A nanobody against a DUF6036 domain-containing protein from Thermoleophilia

The binder covers a helical stretch near the target's N terminus, along with neighbouring loops and a strand turn from much further along the chain. Small alanines, charged side chains and leucines share this surface. Every structure and binding effect described here is a computational prediction, not a measurement.

Target sequence: MTPQAEDPDARRPPDVERIFATLAAHDVDYVVVGGLAVQTHGHMRTTFDIDIYPRPTPDNLGRLADALRALEARALNPGSEEIDISAAMLPRATLWQFDSRDGAIDVLHDAPGAPPYEELRAGALVIQLGGLEIAIAGRDDLISMKRAGARPVDLDDLAVLTEPPPPDN

Starting nanobody: DVQLVESGGGVVQPGGSLRLSCVASGYTFDDYFIGWYRQAPGKEREKVAHIDPRGRPVYADSAKGRFTISRDESKNTVYLQMNSLRPEDTAAYYCRALSLPELWFYWGQGTLVTVSS

A model of the two together, with the target as the first chain:
């Protein structure tokens, strides 16, 4: 599996607990998507990627920007190496790839295949991590996003994970 | 268990200052996000400020420039210095801690701040 780490400056594997604690401490509203969400629906655990879809309101994106700055996050997107993280910056790309003190975080905005945030959140599965409630994208929404190809790894997730049954009658 | 006790609330005139204290028991600050929330009558609870485990302060927009959060590790205490107080700062102020080892929120009982002429 090579698509997630093609950059020579490949990001560190995430410290899941510290990242989620930081987001919770900053009162960020978000839904977990990507590989971790797929694993949760298949009842498998991984620490490879944390992909989040935040509520796209200016106030919430401001709180997310504060959380990302607290994590000392740096955007790896081309041409963004010195851009300050802000509520105004986050909507300017459908995918921001960050490296941080606690590992890699990807942030999505207006991603293909995703419903409006409130529908994504309403369909989410809530799991417990200690005393934290973590919203995980629902199976149908996750499949829709993966099929739309929001990121290069999405096709791999559809093929490898057991969330959709393989067509092998 | 973790206990948080707030103090320092009271009645003050507009433009005045107050210093809130939150005494924490049973832990070290390196393991916690600790901060202040407030709730005015009829309003939802909102963040004011917090200090992360590395000692970095974070402020809500309503607090920037007027409030300062700090900690004194020798006293296990987090302070909120509130300057240039306005009537809209009237609220119950609550200390909240998020424990990194437990991933659990703890709340204090609250202290009342009233800003009135």
């Amino acid at each position: 599996m090579t698509p997630q780490a093609e950059d020579p400056d490949a990001r560190r594997p995430p410290d899941v607990e510290r990242i989620f604690a930081t987001l919770a401490a900053h009162d960020v509203d978000y839904v977990v998507v990507g590989g971790l969400a797929v694993q949760t629906h298949g009842h498998m655990r991984t620490t490879f990627d944390i992909d989040i879809y935040p509520r796209p309101t200016p106030d919430n994106l401001g709180r997310l920007a504060d959380a990302l700055r607290a994590l000392e996050a740096r955007a790896l997107n081309p041409g963004s190496e010195e851009i300050d993280i802000s509520a105004a910056m986050l909507p300017r790309a459908t995918l921001w790839q960050f490296d941080s003190r606690d590992g890699a975080i990807d942030v999505l905005h207006d991603a293909p295949g995703a419903p409006p945030y409130e529908e994504l959140r309403a369909g989410a599965l809530v799991i417990q991590l200690g005393g934290l409630e973590i919203a995980i994208a629902g199976r149908d929404d996750l499949i829709s996003m993966k099929r739309a190809g929001a990121r290069p790894v999405d096709l791999d997730d559809l093929a490898v994970l057991t969330e959709p049954p393989p067509p092998d009658n | 268990d973790v206990q948080l006790v707030e103090s320092g609330g009271g009645v003050v005139q507009p433009g005045g200052s107050l210093r809130l204290s939150c005494v924490a028991s049973g832990y070290t600050f390196d393991d916690y996000f600790i901060g202040w929330y407030r709730q005015a009558p009829g309003k939802e609870r909102e963040k004011v400020a917090h200090i992360d485990p590395r000692g970095r302060p974070v402020y809500a927009d309503s607090a920037k420039g007027r409030f300062t959060i700090s900690r004194d590790e020798s006293k296990n205490t987090v302070y909120l210095q509130m300057n240039s107080l306005r009537p809209e700062d009237t609220a119950a102020y609550y200390c909240r801690a998020l424990s990194l080892p437990e991933l659990w929120f703890y709340w204090g009982q609250g202290t009342l701040v009233t800003v009135s002429s």

Residues are numbered sequentially along each chain, not by an antibody scheme. Every swap is in the binder, and each trial is made on, and compared with, the best design so far, called the working design.

Trial 1 changes Arg96 to Lys in CDR3. The arginine forms a salt bridge with target Asp27 and a hydrogen bond to the backbone of target Ala25. Predicted affinity for the target falls sharply, and the model cannot place the binder with confidence. Lysine keeps the charge, so the likely loss is arginine's longer, forked tip, which can serve both partners at once.

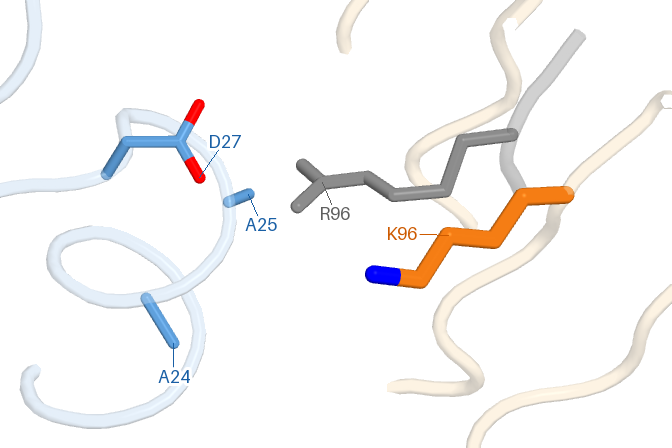
Arg96 to Lys near target Ala25 and Asp27, with the old side chain gray, the new one orange and target residues blue. Each close-up shows one of several predicted models, with close polar atoms joined by dashes; the discussion ignores those that don't recur across predictions.

Trial 2 changes Arg54 to Glu and Val58 to Ser, both in CDR2. Arg54 sits close to target Arg18 and Arg101, while Val58 rests on target His26 and Asp66. After these swaps, the binder is predicted to hold the target more tightly, and both are kept. Glu54 forms salt bridges with both arginines, Ser58 only grazes its neighbours, and binder Lys47 loses its bonds to target Ala25 and Asp27. Turning repulsion into attraction is the likely benefit, though neither swap is tested alone.

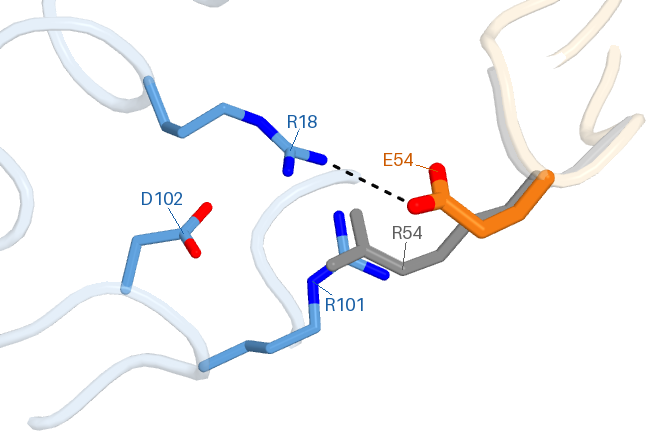
Arg54 to Glu with target Arg18, Arg101 and Asp102.

Trial 3 changes Arg56 to Ile in CDR2 and Ser99 to Pro in CDR3. Arg56 now leans on target Ala70, and Ser99 has no lasting contact. The modelled variant associates far less readily than the working design, with no reliable placement. Proline restricts the backbone and might distort CDR3, but this pair alone cannot assign blame.

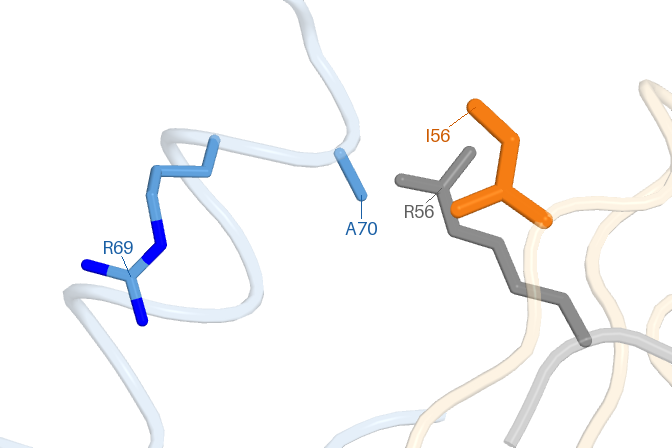
Arg56 to Ile beside target Arg69 and Ala70.

Trial 4 changes Leu98 to Ile and Leu103 to Tyr in CDR3. Leu98 covers target Ala21 and Ala25. Leu103 nestles against target Glu17, Leu129 and Leu132, and its backbone bonds to that of target Gly131. This sequence is predicted to bind far more loosely, and its position is uncertain. Earlier branching at 98 or a bulky ring at 103 could spoil a close fit.

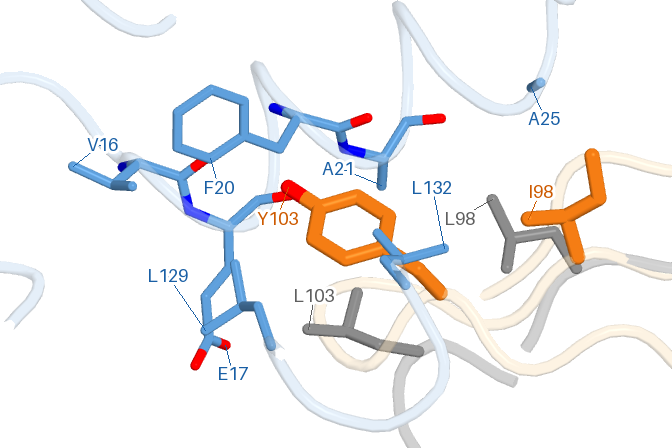
Leu98 to Ile and Leu103 to Tyr, laid onto the earlier pose, near target Glu17, Ala21, Ala25, Leu129 and Leu132.

Trial 5 changes Glu54 to Asp and Leu103 to Arg, altering the partner of the two target arginines and the residue against target Leu129 and Leu132. Computed affinity drops steeply, and no trustworthy complex emerges. Aspartate may be too short for both salt bridges, and arginine would put a charge against hydrophobic side chains.

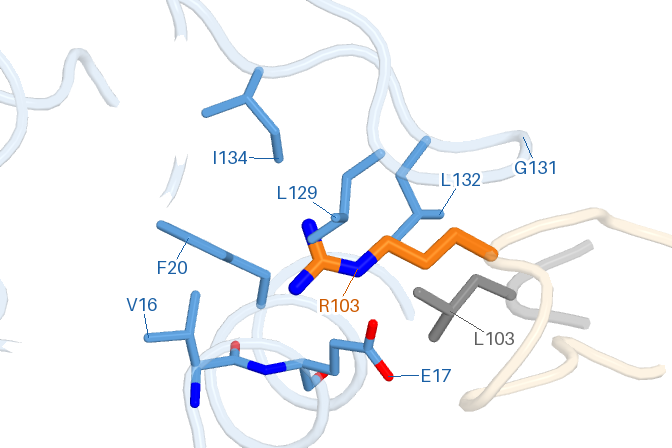
Leu103 to Arg, laid onto the earlier pose, among target Glu17, Phe20, Leu129 and Leu132.

Trial 6 changes Glu54 to Trp and Leu103 to Gln, at the same charged and hydrophobic contacts. With these swaps, the expected hold on the target is much looser, and the binder finds no dependable position. Tryptophan cannot form salt bridges, and glutamine is a polar neighbour for the target leucines, so either may be responsible.

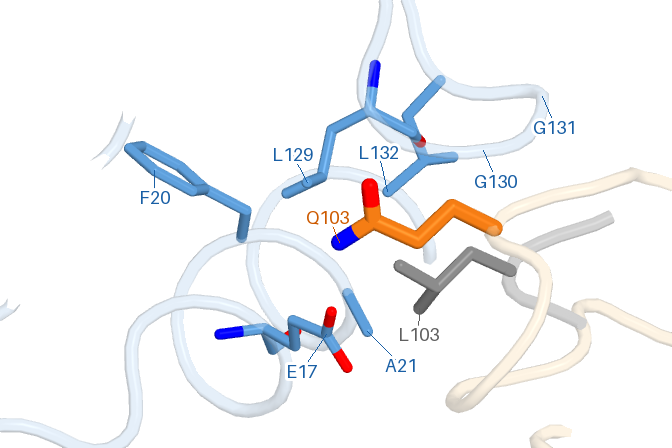
Leu103 to Gln, laid onto the earlier pose, near target Glu17, Leu129 and Leu132.

Trial 7 changes Leu100 to Met and Phe105 to Glu in CDR3. Leu100 has touched target Arg18 since trial 2, and Phe105 lies on target Ala24 and Leu132. The variant is predicted to associate much less readily, without a convincing arrangement. Replacing a ring with a charge on a nonpolar patch seems the harsher change, although methionine may contribute.

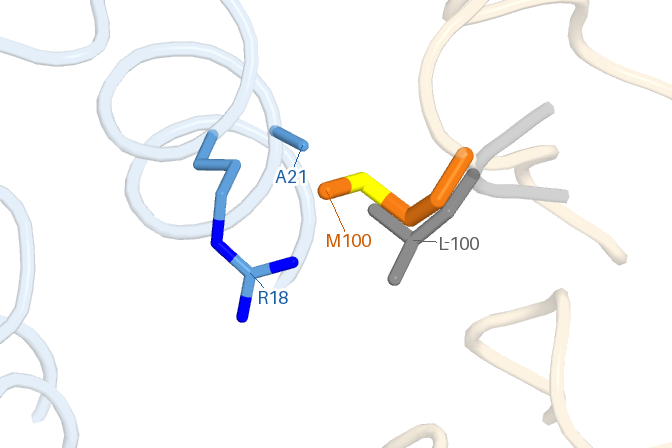
Leu100 to Met beside target Arg18 and Ala21.

Trial 8 changes Arg56 to Ile and, in CDR3, Trp104 to Arg. The old residues touch target Ala70 and Gly131, respectively. The sequence containing both swaps binds far more tightly in the model and becomes the working design. Ile56 has no regular contact and Arg104 only brushes Gly131, but new backbone hydrogen bonds join binder Glu102 to target Gly131 and binder Leu103 to target Leu132. CDR3 may be settling more closely against the turn, though neither swap can take sole credit. Since Ile56 is acceptable here, Pro99 becomes the likelier cause of the loss in trial 3.

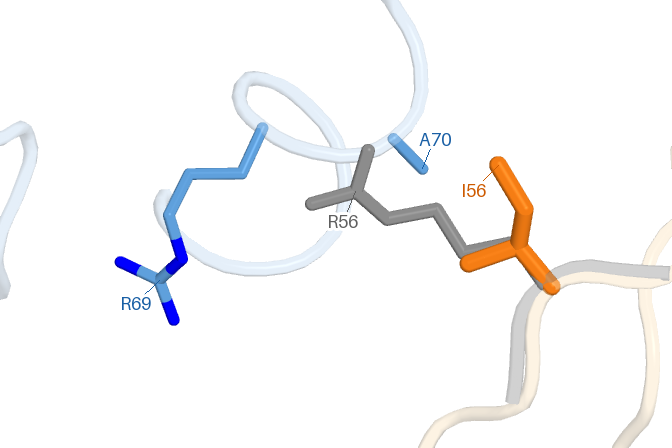
Arg56 to Ile next to target Arg69 and Ala70.

Trial 9 changes Leu100 to Tyr and Arg104 to Ala. The leucine rests on target Arg18, and the arginine skims target Gly131. Predicted affinity is greatly reduced. Tyr100 hydrogen-bonds to target Asp15 and lies against target Arg18 and Ala21, while Ala104 still skims Gly131. These contacts do not explain the loss.

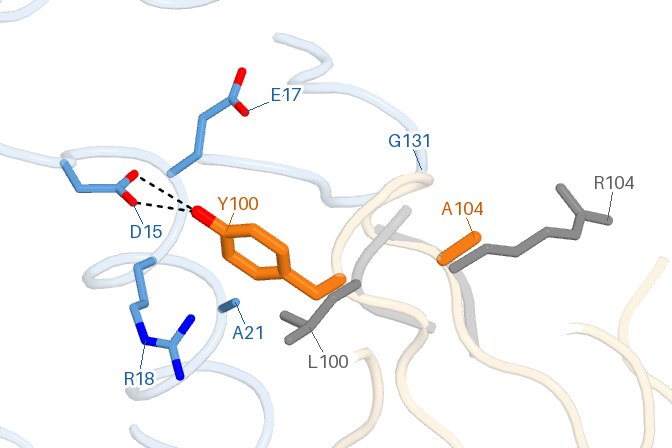
Leu100 to Tyr and Arg104 to Ala with target Asp15, Arg18, Ala21 and Gly131.

Trial 10 changes Arg96 to Asn, at the link to target Asp27 and the Ala25 backbone. After this swap, the modelled hold is far weaker, and the binder cannot be reliably positioned. Asparagine is short and neutral. Together with the lysine result, this suggests that the site needs arginine's geometry and that charge alone is not enough.

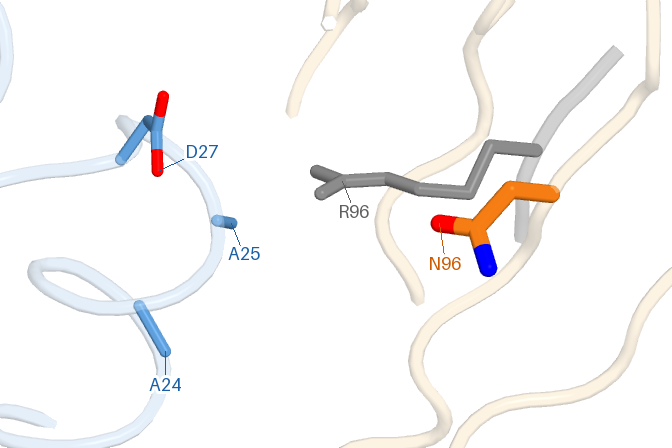
Arg96 to Asn near target Ala24, Ala25 and Asp27.

Trial 11 changes His50 to Pro in CDR2 and Leu100 to Ile. His50 lies against target Ala25 and His26 and hydrogen-bonds to the latter, while Leu100 meets target Arg18. This variant is expected to associate far less readily. Pro50 loses touch with the target, Ile100 hardly reaches Arg18, and binder Tyr37 no longer packs against target Asp27. New contacts, including a salt bridge from binder Lys47 to target Asp66, apparently fail to compensate.

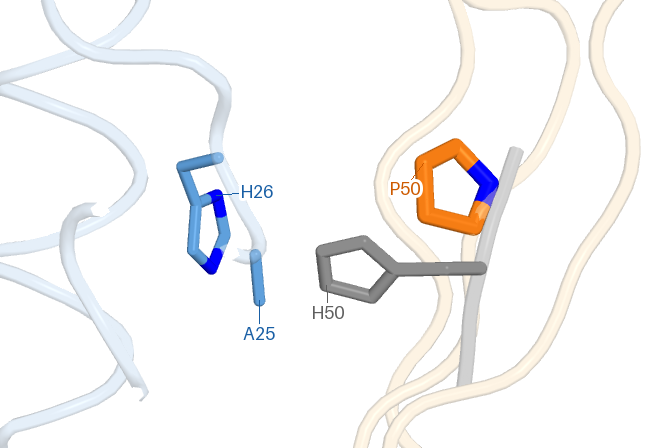
His50 to Pro beside target Ala25 and His26.

Trial 12 changes Phe33 to His in CDR1, where the ring spans target Ala21, Thr22 and Ala25. The histidine sequence is predicted to bind more loosely. His33 keeps Thr22 and Ala25 but loses Ala21. Binder His50 also loses its hydrogen bond to target His26, and binder Leu100 leaves target Arg18. A smaller, more polar ring probably covers this helix face less well.

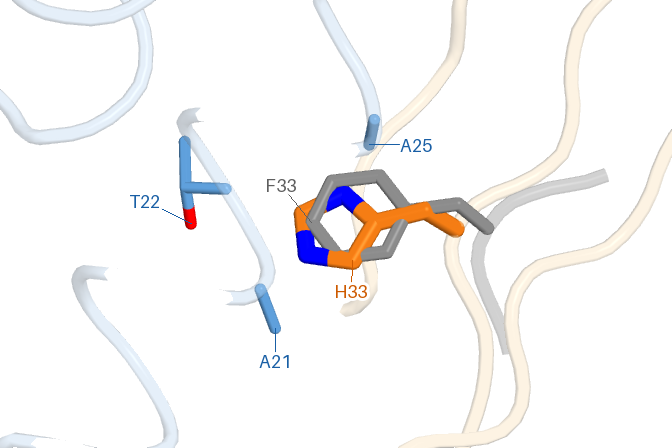
Phe33 to His over target Ala21, Thr22 and Ala25.

Trial 13 changes Phe33 to Trp and Leu100 to Trp, at the contacts with that same helix face and with target Arg18. Computed affinity worsens greatly. Trp33 retains all three partners, and Trp100 reaches target Glu17 and Ala21 as well as Arg18. Crowding is conceivable, but the contacts show no clear cause. As in trial 9, touching more of the target does not ensure a better prediction.

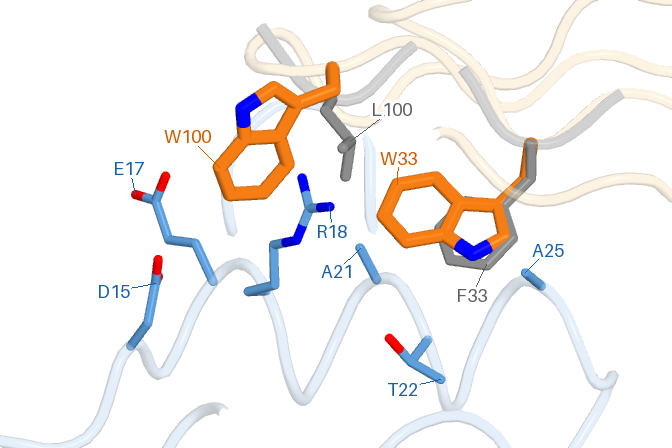
Phe33 to Trp and Leu100 to Trp along target Glu17, Arg18, Ala21, Thr22 and Ala25.

Trial 14 changes Thr28 to Ser in CDR1, where threonine has no persistent target contact. After the swap, the binder is predicted to hold on more tightly, so Ser28 joins the working design. Serine makes no persistent contact either. An effect on loop shape is possible, but the interface offers no explanation.

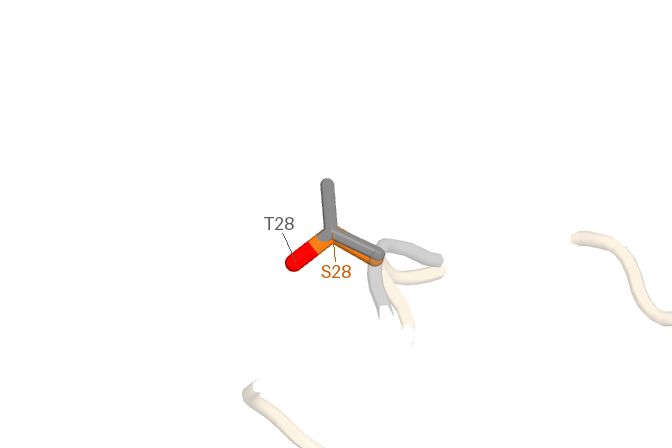
Thr28 to Ser, with no target residue close enough to be drawn.

Trial 15 changes His50 to Asn and Arg96 to Ile. Both old residues now hydrogen-bond to the target Ala25 backbone, with His50 also engaging target His26 and Arg96 target Asp27. The modelled variant associates much less readily and has no credible placement. Isoleucine can make neither of arginine's bonds, which may be enough to explain the loss, leaving the effect of Asn50 unknown.

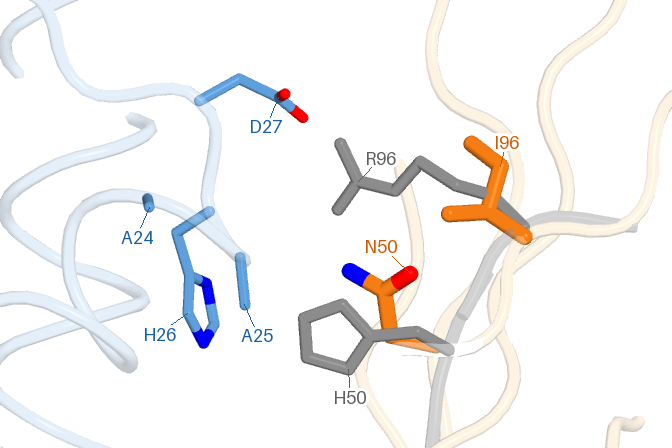
His50 to Asn and Arg96 to Ile, laid onto the earlier pose, near target Ala25, His26 and Asp27.

Trial 16 changes Phe33 to Gln and Glu54 to Asp, affecting the ring over target Ala21, Thr22 and Ala25 and the bridges to target Arg18 and Arg101. This sequence is expected to bind far more loosely, with its position unresolved. Glutamine lacks a flat nonpolar face and aspartate has less reach, so both are plausible causes.

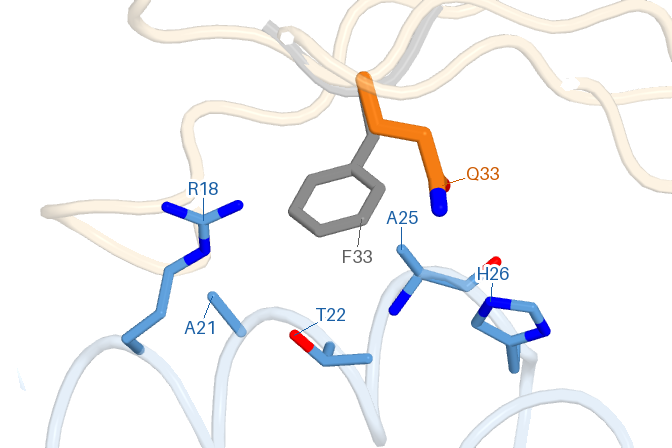
Phe33 to Gln, laid onto the earlier pose, near target Ala21, Thr22 and Ala25.

Trial 17 changes Pro53 to Gly in CDR2 and Leu98 to Ile. Pro53 touches target Arg18, and Leu98 covers target Ala21 and Ala25. Predicted affinity falls a long way, and the complex is poorly defined. Glycine may loosen the loop carrying Glu54. Ile98 also featured in trial 4, but it is not isolated in either case.

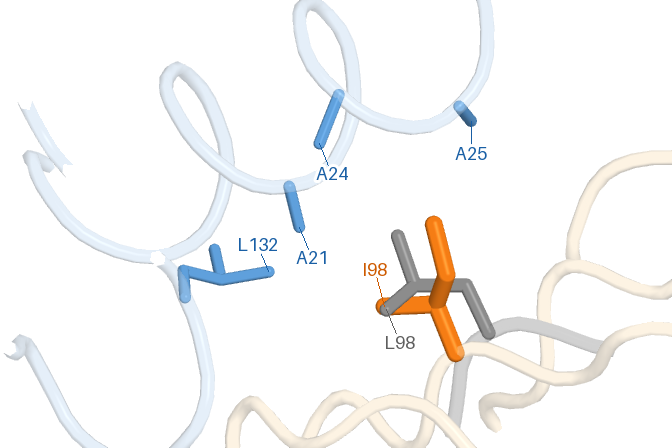
Leu98 to Ile among target Ala21, Ala24, Ala25 and Leu132.

Trial 18 changes Leu103 to Phe and Phe105 to Leu. Leu103 contacts target Glu17 and the turn from Leu129 to Leu132, and Phe105 meets target Ala24 and Leu132. After the exchange, the predicted hold is far looser. The binder moves to another surface, with Phe103 on target Asn77, Ala93 and Trp96, and Leu105 on target Pro78. Both residues remain hydrophobic, so the original site seems to depend on shape too.

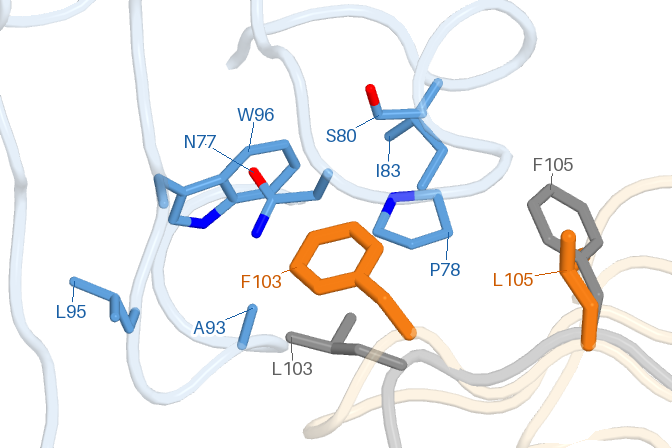
Leu103 to Phe and Phe105 to Leu, with the old binder laid onto the new pose, near target Asn77, Pro78, Ala93 and Trp96.

The best design overall comes from trial 14. It carries Thr28 to Ser, Arg54 to Glu, Arg56 to Ile, Val58 to Ser and Trp104 to Arg, and is predicted to bind far better than the start, with a confidently modelled interface.

Final nanobody: DVQLVESGGGVVQPGGSLRLSCVASGYSFDDYFIGWYRQAPGKEREKVAHIDPEGIPSYADSAKGRFTISRDESKNTVYLQMNSLRPEDTAAYYCRALSLPELRFYWGQGTLVTVSS

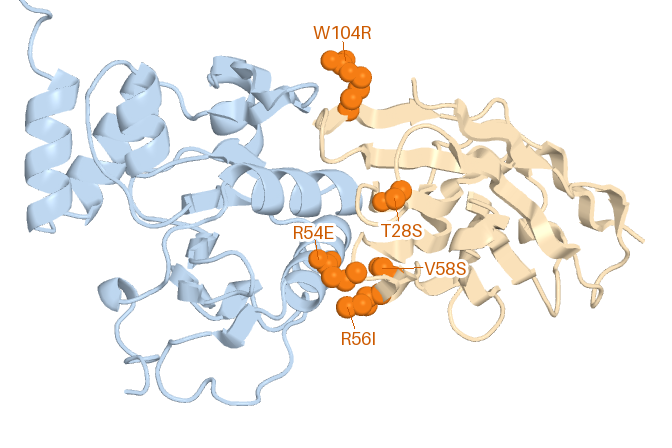
The final complex, with the target pale blue, the binder pale orange and side chains that differ from the start as orange spheres.

For this target, the predictions favor a close nonpolar fit flanked by complementary charges. Binder Phe33 and Leu98 cover the helix alanines, while Leu103 and Phe105 meet target Leu132 and its neighbours. The backbone of binder residues 102 and 103 bonds to the target's turn, in a design with arginine replacing tryptophan at 104. Target Asp27 calls for arginine at binder position 96, supported by Tyr37, with His50 bonding to target Ala25 and His26. Target Arg18 and Arg101 suit glutamate at 54, with Pro53 and Leu100 packed against Arg18.

The predictions argue against replacing Arg96, even with lysine, and against histidine at 33. With less certainty, because the swaps come in pairs, they also disfavor a positive or shortened side chain at 54, polar residues at 103 or 105, larger rings at 33, 100 or 103, isoleucine at 98, and proline at 50 or 99.